How does a small protein hold on to a surface where oily and polar side chains lie side by side? It has to cover the hydrophobic groups without stranding the polar ones, which need new partners when they are taken out of water. A mostly helical site on the phage head-tail connector protein from Eubacteriales poses this problem to an 84-residue minibinder.

Target sequence, possibly one domain of the protein: MNNELLQDIKDYLNISWQDEKIDKNIAGMIKRGMAYLKDVAGVKELDFEEENNSRALLFDYVRYANSQALEMFSINFQSELLSLHLEYQAKALQEKKNENKSS

Starting binder sequence: SEMIKRILEEVFEKTSEFIDGKLSQEEMIKIVRKLRQKVKENASGENAERVVRFFKVVELVARGGSRENLEKVKAVNKLLIDAQ

Predicted structure:
Amino acid sequence: MNNELLQDIKDYLNISWQDEKIDKNIAGMIKRGMAYLKDVAGVKELDFEEENNSRALLFDYVRYANSQALEMFSINFQSELLSLHLEYQAKALQEKKNENKSS
Amino acid sequence: SEMIKRILEEVFEKTSEFIDGKLSQEEMIKIVRKLRQKVKENASGENAERVVRFFKVVELVARGGSRENLEKVKAVNKLLIDAQ
């Protein structure tokens, strides 16, 4: 995880101070959020650097985790999680078609 | 595969029944888990893994209970059926 993403998420949460304990805690939430979203999408890597659905979902995952409301994240963001899943499922199906033609 | 297609069709039907109030949330989740496990036990490869992950999403949406999201799940399910 790069320092820029951590700082961007801290800014989103209105955390303006430096504290190694807080930073470690937020970094852990980011790591778990990334793993969760990769599983939903069914990929090993997701782009969290560009403004896209994956990044927006990660920021809100961490916001919910930091507010001790994580059990509500999947409920409140069902539509966005479904869209993420569909997007990468469509890509995977198209890539399989291309491989069969190229082989 | 034909087995995976039939299981996807069964989940599609059960999702419709759930939307119509013919299944409780607990019944729907148990059915989806059972059918996901059947795919895991009897198939392998990227297609099977994709279907297993989709069924995890079906379970998530069933727990939330949103009719709109359940309809979206049915649309995705149809895409998966057509892809078999």

All structures and binding outcomes here are computational predictions, not measurements. Each variant makes one substitution in the baseline, the best design up to that point, and is compared with it.

## Tyrosine at position 60

What does L60Y, in the binder's third helix, do to the starting design?

Prediction: The modelled interface deteriorates. Tyrosine replaces a branched aliphatic side chain with a larger ring tipped by a hydroxyl. Neither the starting design nor the variant can be placed reliably on the target, so there are no contacts to explain the decline.

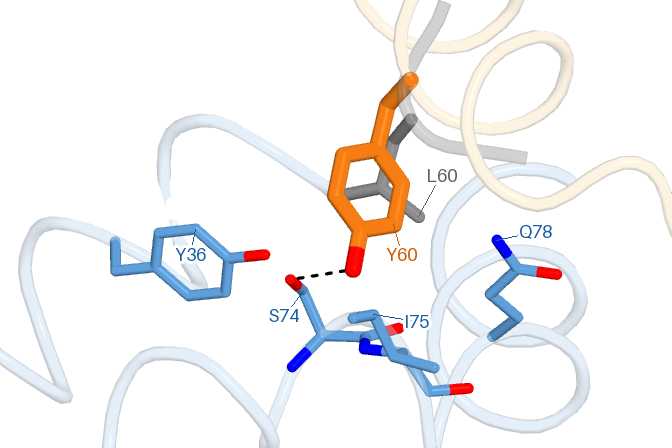
L60Y near target Y36, S74, I75 and Q78, with the old side chain in gray, the new one in orange and target residues in blue. Only one of the repeated predictions is pictured each time, with dashes for its possible hydrogen bonds; the text counts only contacts that most of the models share.

## Tyrosine at position 50

How does R50Y fare, trading a positive charge in helix 3 for an aromatic ring?

Prediction: Binding is expected to be weaker. The binder's placement is uncertain with either residue, leaving the cause open.

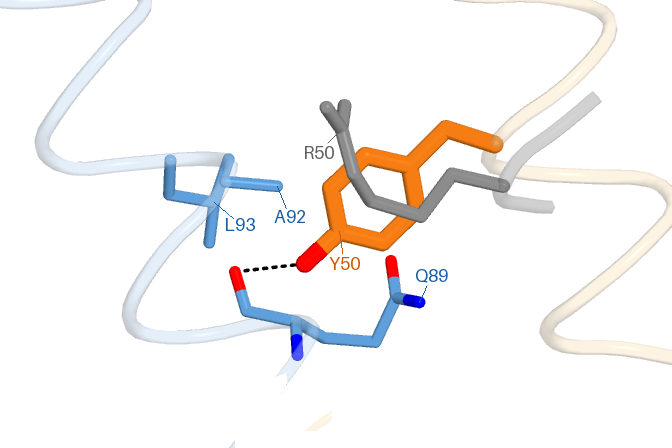
R50Y with target Q89, A92 and L93.

## Phenylalanine at position 53

What happens when R53F puts a purely hydrophobic ring one turn further along?

Prediction: Computed binding weakens. Phenylalanine has neither arginine's charge nor its hydrogen-bond donors, but without a dependable pose for either design, no particular lost contact can be blamed.

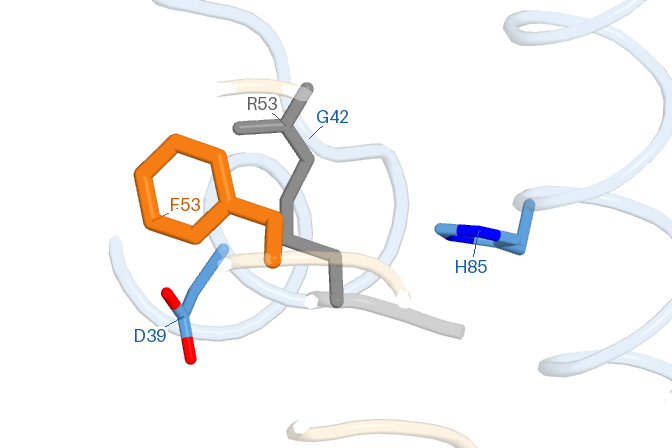
R53F with target D39, G42 and H85.

## Arginine at position 69

What comes of N69R, in the binder's fourth helix?

Prediction: This substitution makes the modelled interface deteriorate. A short, neutral amide becomes a long, charged side chain, and how the binder sits on the target stays unresolved.

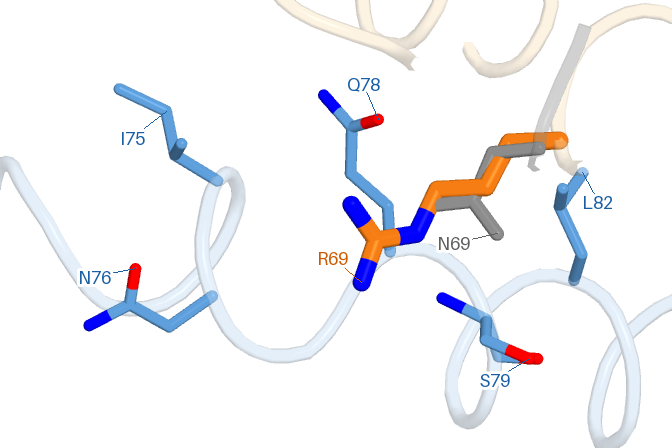
N69R among target I75, N76, Q78, S79 and L82.

## Methionine at position 53

Does a flexible hydrophobic side chain, as in R53M, suit helix 3?

Prediction: Modelled binding is weaker than the baseline's. Methionine keeps much of arginine's reach without its charged tip. Neither design has a pose firm enough to interpret.

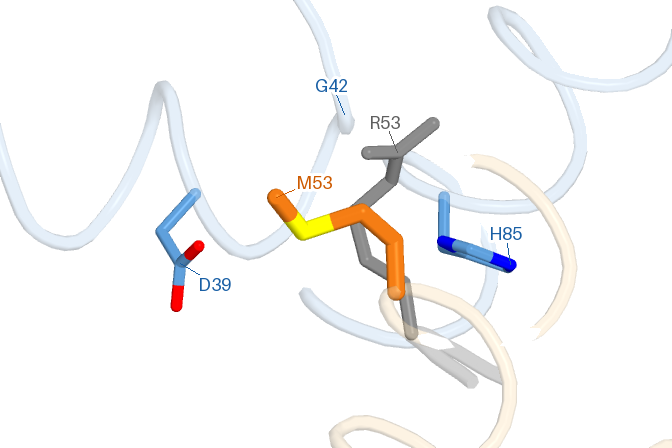
R53M beside target D39, G42 and H85.

## Lysine at position 53

What if the positive charge is preserved, with R53K?

Prediction: The modelled interface deteriorates here too, still with no reliable placement. Arginine outperforms phenylalanine, methionine and lysine, which suggests that its flat guanidinium group offers something beyond bulk or charge. The starting design remains the baseline.

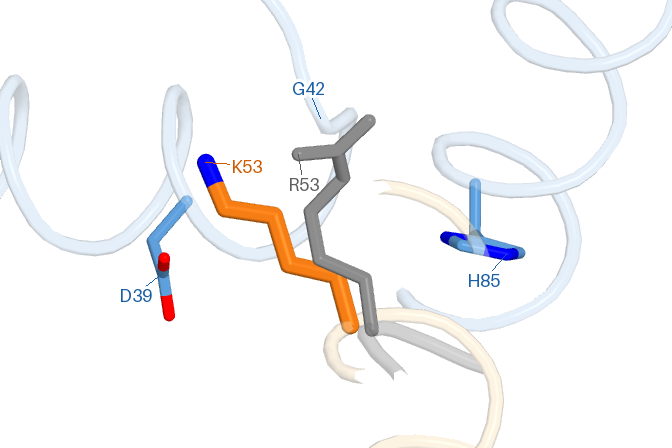
R53K near target D39, G42 and H85.

## Lysine at position 66

How does S66K, in the loop between helices 3 and 4, affect the binder?

Prediction: The modelled interface improves. The serine design has no well-defined placement, whereas this variant settles into one, with binder K66 resting against target Q78 and hydrogen bonding to it through the binder's backbone. Lysine's long hydrocarbon stem may supply packing that serine is too short to offer. S66K is carried forward.

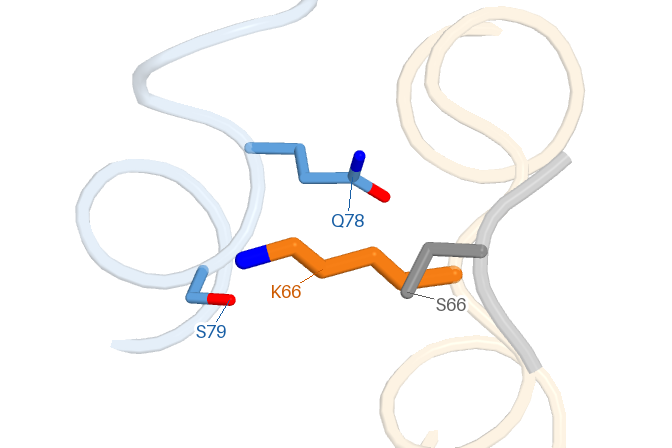
S66K with target Q78 and S79.

## Tyrosine at position 46

What is the effect of E46Y, an acid-to-aromatic substitution in helix 3?

Prediction: Computed binding is stronger. Binder E46 forms a salt bridge with target K96, while the tyrosine only grazes target A92 and K96. Exposed salt bridges are often worth little because water competes for both charges, but these contacts do not account for the gain. E46Y joins S66K in the baseline.

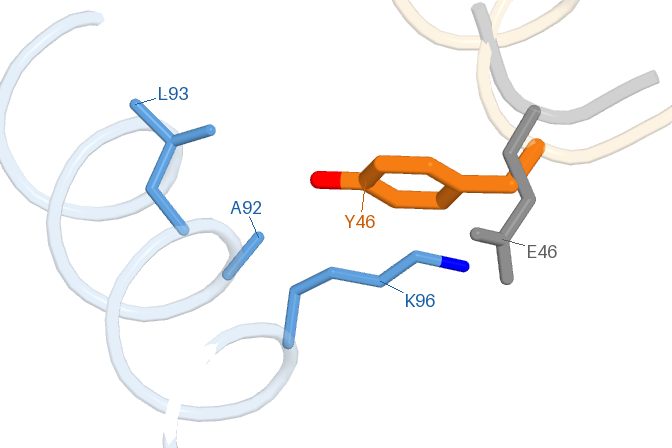
E46Y near target A92, L93 and K96.

## Leucine at position 69

What follows from N69L, which swaps an amide for a hydrocarbon of similar size?

Prediction: The modelled interface deteriorates sharply. In the baseline, binder N69 hydrogen bonds to target Q78 and S79 and lies against target S79 and L82. Leucine's side chain cannot make such bonds, which may be why the variant has no reliable pose.

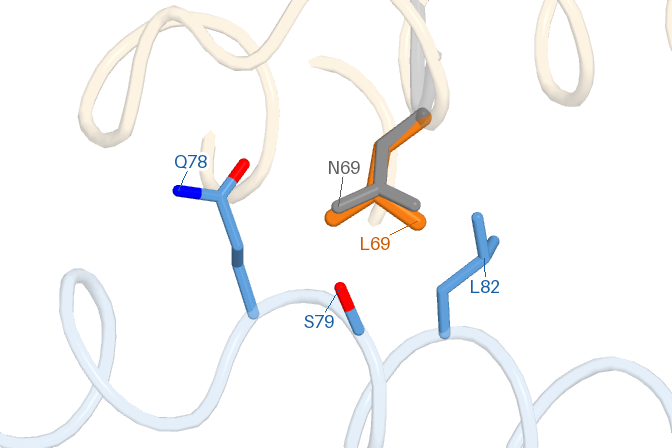
N69L laid onto the earlier design's pose, with target Q78, S79 and L82.

## Aspartate at position 69

How does the binder respond to N69D, which keeps asparagine's shape?

Prediction: Expected binding is much weaker, and the placement becomes uncertain. Aspartate adds a negative charge and lacks the amide's hydrogen-bond donor. With arginine and leucine also falling short, the likely preference beside target Q78 and S79 is for a compact, neutral group that can both donate and accept.

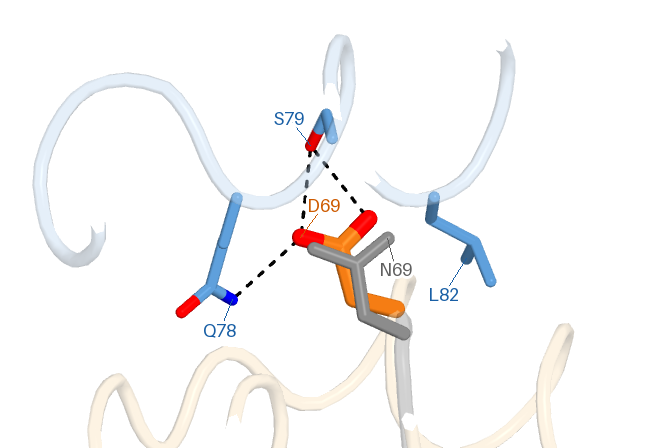
N69D with target Q78, S79 and L82.

## Tyrosine at position 54

Does the hydroxyl added to helix 3 by F54Y make a difference?

Prediction: Modelled binding weakens. Either ring only brushes target H85. Elsewhere, binder V57 gains contact with target L82, while the backbone of binder K66 loses its hydrogen bond to target Q78. The cost may therefore come from a shift in how the binder sits.

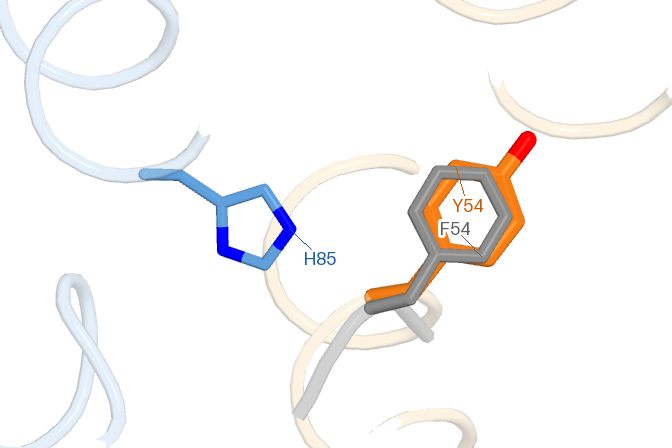
F54Y beside target H85.

## Phenylalanine at position 61

What does enlarging a hydrophobic side chain in helix 3, through V61F, do?

Prediction: There is a large deterioration in the modelled interface. Binder V61 nestles against target L82, and with phenylalanine the complex loses its defined arrangement. The ring is plausibly too big for a space that valine already fills.

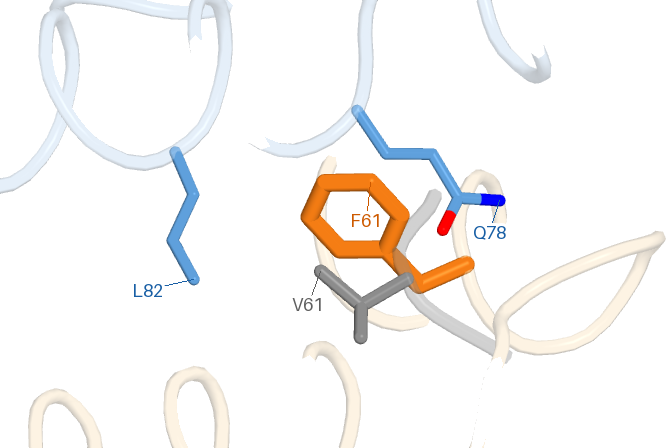
V61F with target Q78 and L82.

## Histidine at position 65

What happens when G65H gives a loop glycine a side chain?

Prediction: Computed binding is far weaker. Binder G65 makes only glancing contact with target Q78, yet the histidine variant cannot be placed with confidence. Glycine allows backbone angles that strain other residues, so its role may be to shape the loop.

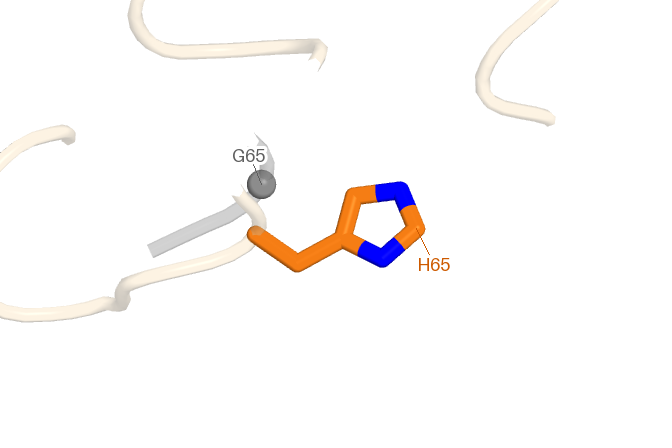
G65H, with no target residue close enough to be drawn.

## Histidine at position 66

How does K66H, at the next loop position, compare with the baseline?

Prediction: The modelled interface deteriorates greatly. Lysine's packing and backbone hydrogen bond with target Q78 give way to an uncertain pose. Histidine and serine have the same backbone groups as lysine, so its long, flexible, charged side chain probably helps position the loop.

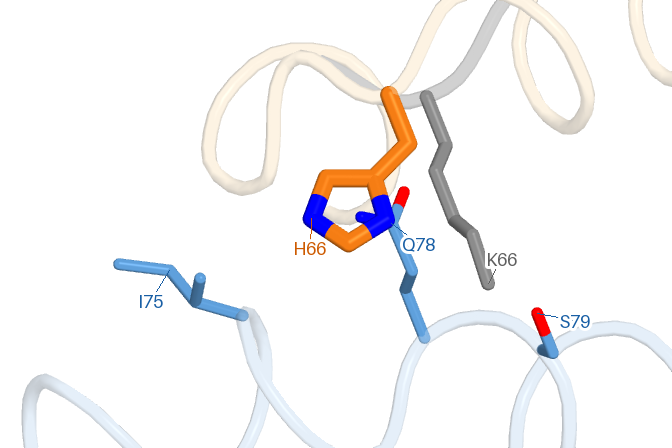
K66H near target I75, Q78 and S79.

## Phenylalanine at position 76

What does V76F, a larger hydrophobic side chain in helix 4, bring?

Prediction: Binding is expected to be much stronger. Valine rests on target L86, while phenylalanine extends across target L86, Q89 and A90. Helix 3 gains too: binder R53 hydrogen bonds to the backbone of target D39 and leans on target H85, and binder V57 meets target L82. The ring appears to fill open space and help seat both helices. V76F is carried forward with S66K and E46Y.

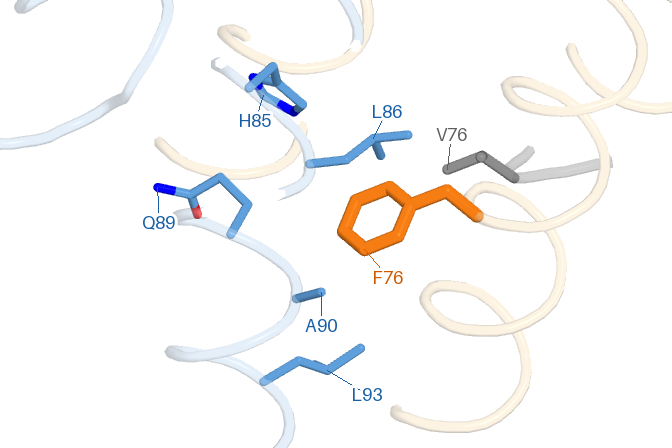
V76F among target H85, L86, Q89, A90 and L93.

## Glutamate at position 64

What results from G64E, which places an acid at the end of helix 3?

Prediction: The modelled interface deteriorates severely. Glycine's backbone hydrogen bond to target Q78 is replaced by glutamate packing against that residue. The backbone of binder L60 picks up a bond to Q78, but binder N69 loses its own, binder K66 no longer lies against Q78, and binder R63 parts from target I75. The new side chain seems to disturb the whole neighbourhood.

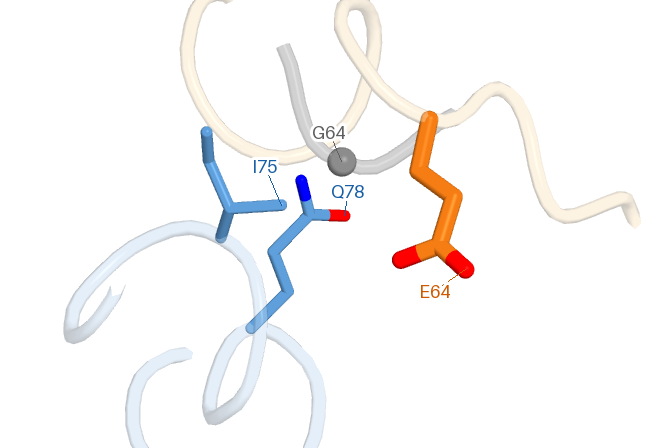
G64E with target I75 and Q78.

## Glutamate at position 79

How does helix 4 take to L79E, a change from hydrophobic to charged?

Prediction: Modelled binding is essentially unchanged. Both side chains merely skim target L93, suggesting a peripheral position, and binder V57 loses its contact with target L82 at no evident cost. The baseline keeps leucine.

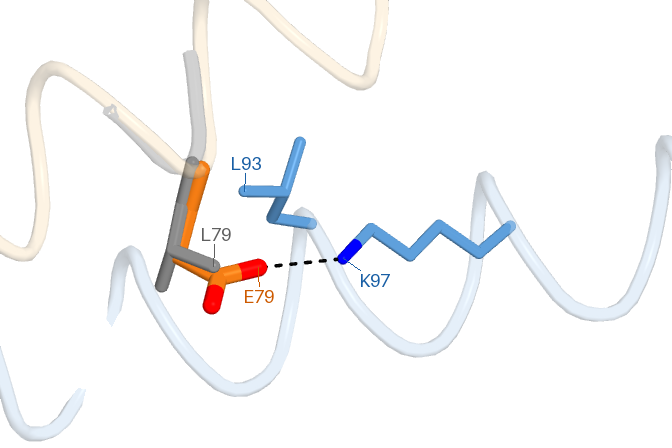
L79E near target L93 and K97.

## Glutamine at position 64

What about G64Q, with the neutral counterpart of glutamate?

Prediction: Computed binding is weaker. Glutamine lies against target I75 and Q78, but glycine's backbone hydrogen bond to Q78 disappears, as does binder K66's packing there. Both substitutions at this position share those losses, implying that a side chain of this size is itself a problem and that charge may compound it.

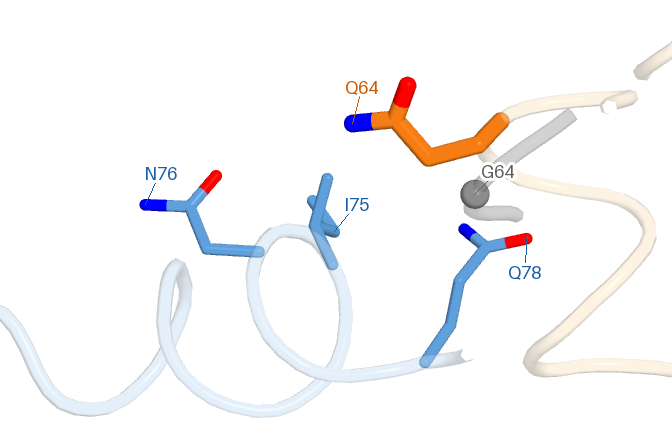
G64Q with target I75, N76 and Q78.

## Histidine at position 76

What does F76H, a smaller and more polar ring, do in helix 4?

Prediction: The modelled interface deteriorates. Histidine keeps contact with target L86 but gives up Q89 and A90, and binder R53 loses its bond to the backbone of target D39 and its packing against target H85. Like the valine design, this variant suggests that the position rewards a broad hydrophobic surface. Phenylalanine stays.

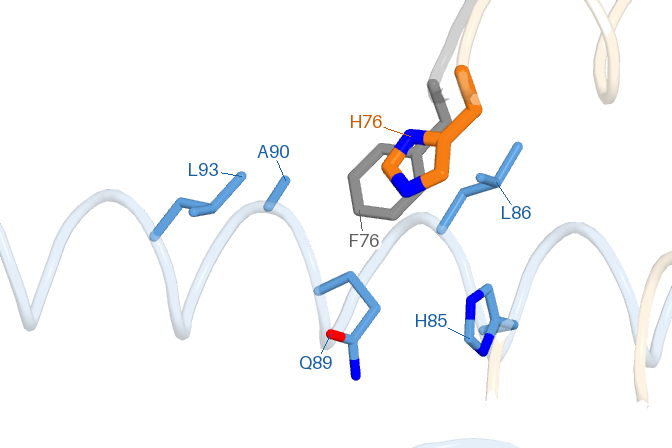
F76H among target H85, L86, Q89, A90 and L93.

## The best design

The best design overall combines E46Y, S66K and V76F. Its predicted binding is far stronger than the starting design's, and its interface is modelled with confidence.

Its sequence is: SEMIKRILEEVFEKTSEFIDGKLSQEEMIKIVRKLRQKVKENASGYNAERVVRFFKVVELVARGGKRENLEKVKAFNKLLIDAQ

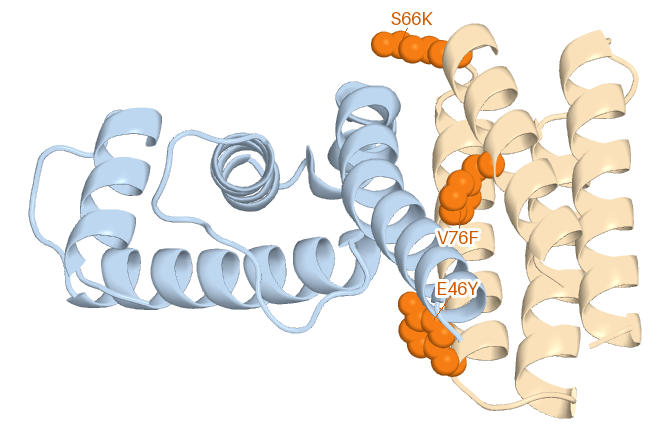
The whole final complex, with the target in pale blue, the binder in pale orange and the side chains that differ from the start as orange spheres.

## What does this target want from a binder?

The predictions favor hydrophobic side chains sized to their places along the target's helical surface. Binder V57, V61, K72 and V73 gather around target L82, and binder L60 lies against target S74, Q78 and L81. Further along, binder F76 covers target L86, Q89 and A90, while binder L80 and A83 meet target L93. A large nonpolar ring is preferred at position 76, whereas aliphatic residues do better than the rings tried at 60 and 61.

Around target Q78 and S79, the models favor a precise polar fit: glycine at binder position 64 for its backbone hydrogen bond, glycine at 65, lysine at 66 for packing, and asparagine at 69 for bonds to both target residues. Target D39 takes salt bridges from binder R53 and K56, and target H85 is covered by binder R53, F54 and V57. Tyrosine is preferred to glutamate at binder position 46, for reasons the contacts leave unclear.

The predictions argue against replacing the binder's glycines at 64 and 65 with bulky residues, exchanging the amide at 69 for a charged or oily group, adding a hydroxyl at 54, and giving up arginine at 53, even for lysine.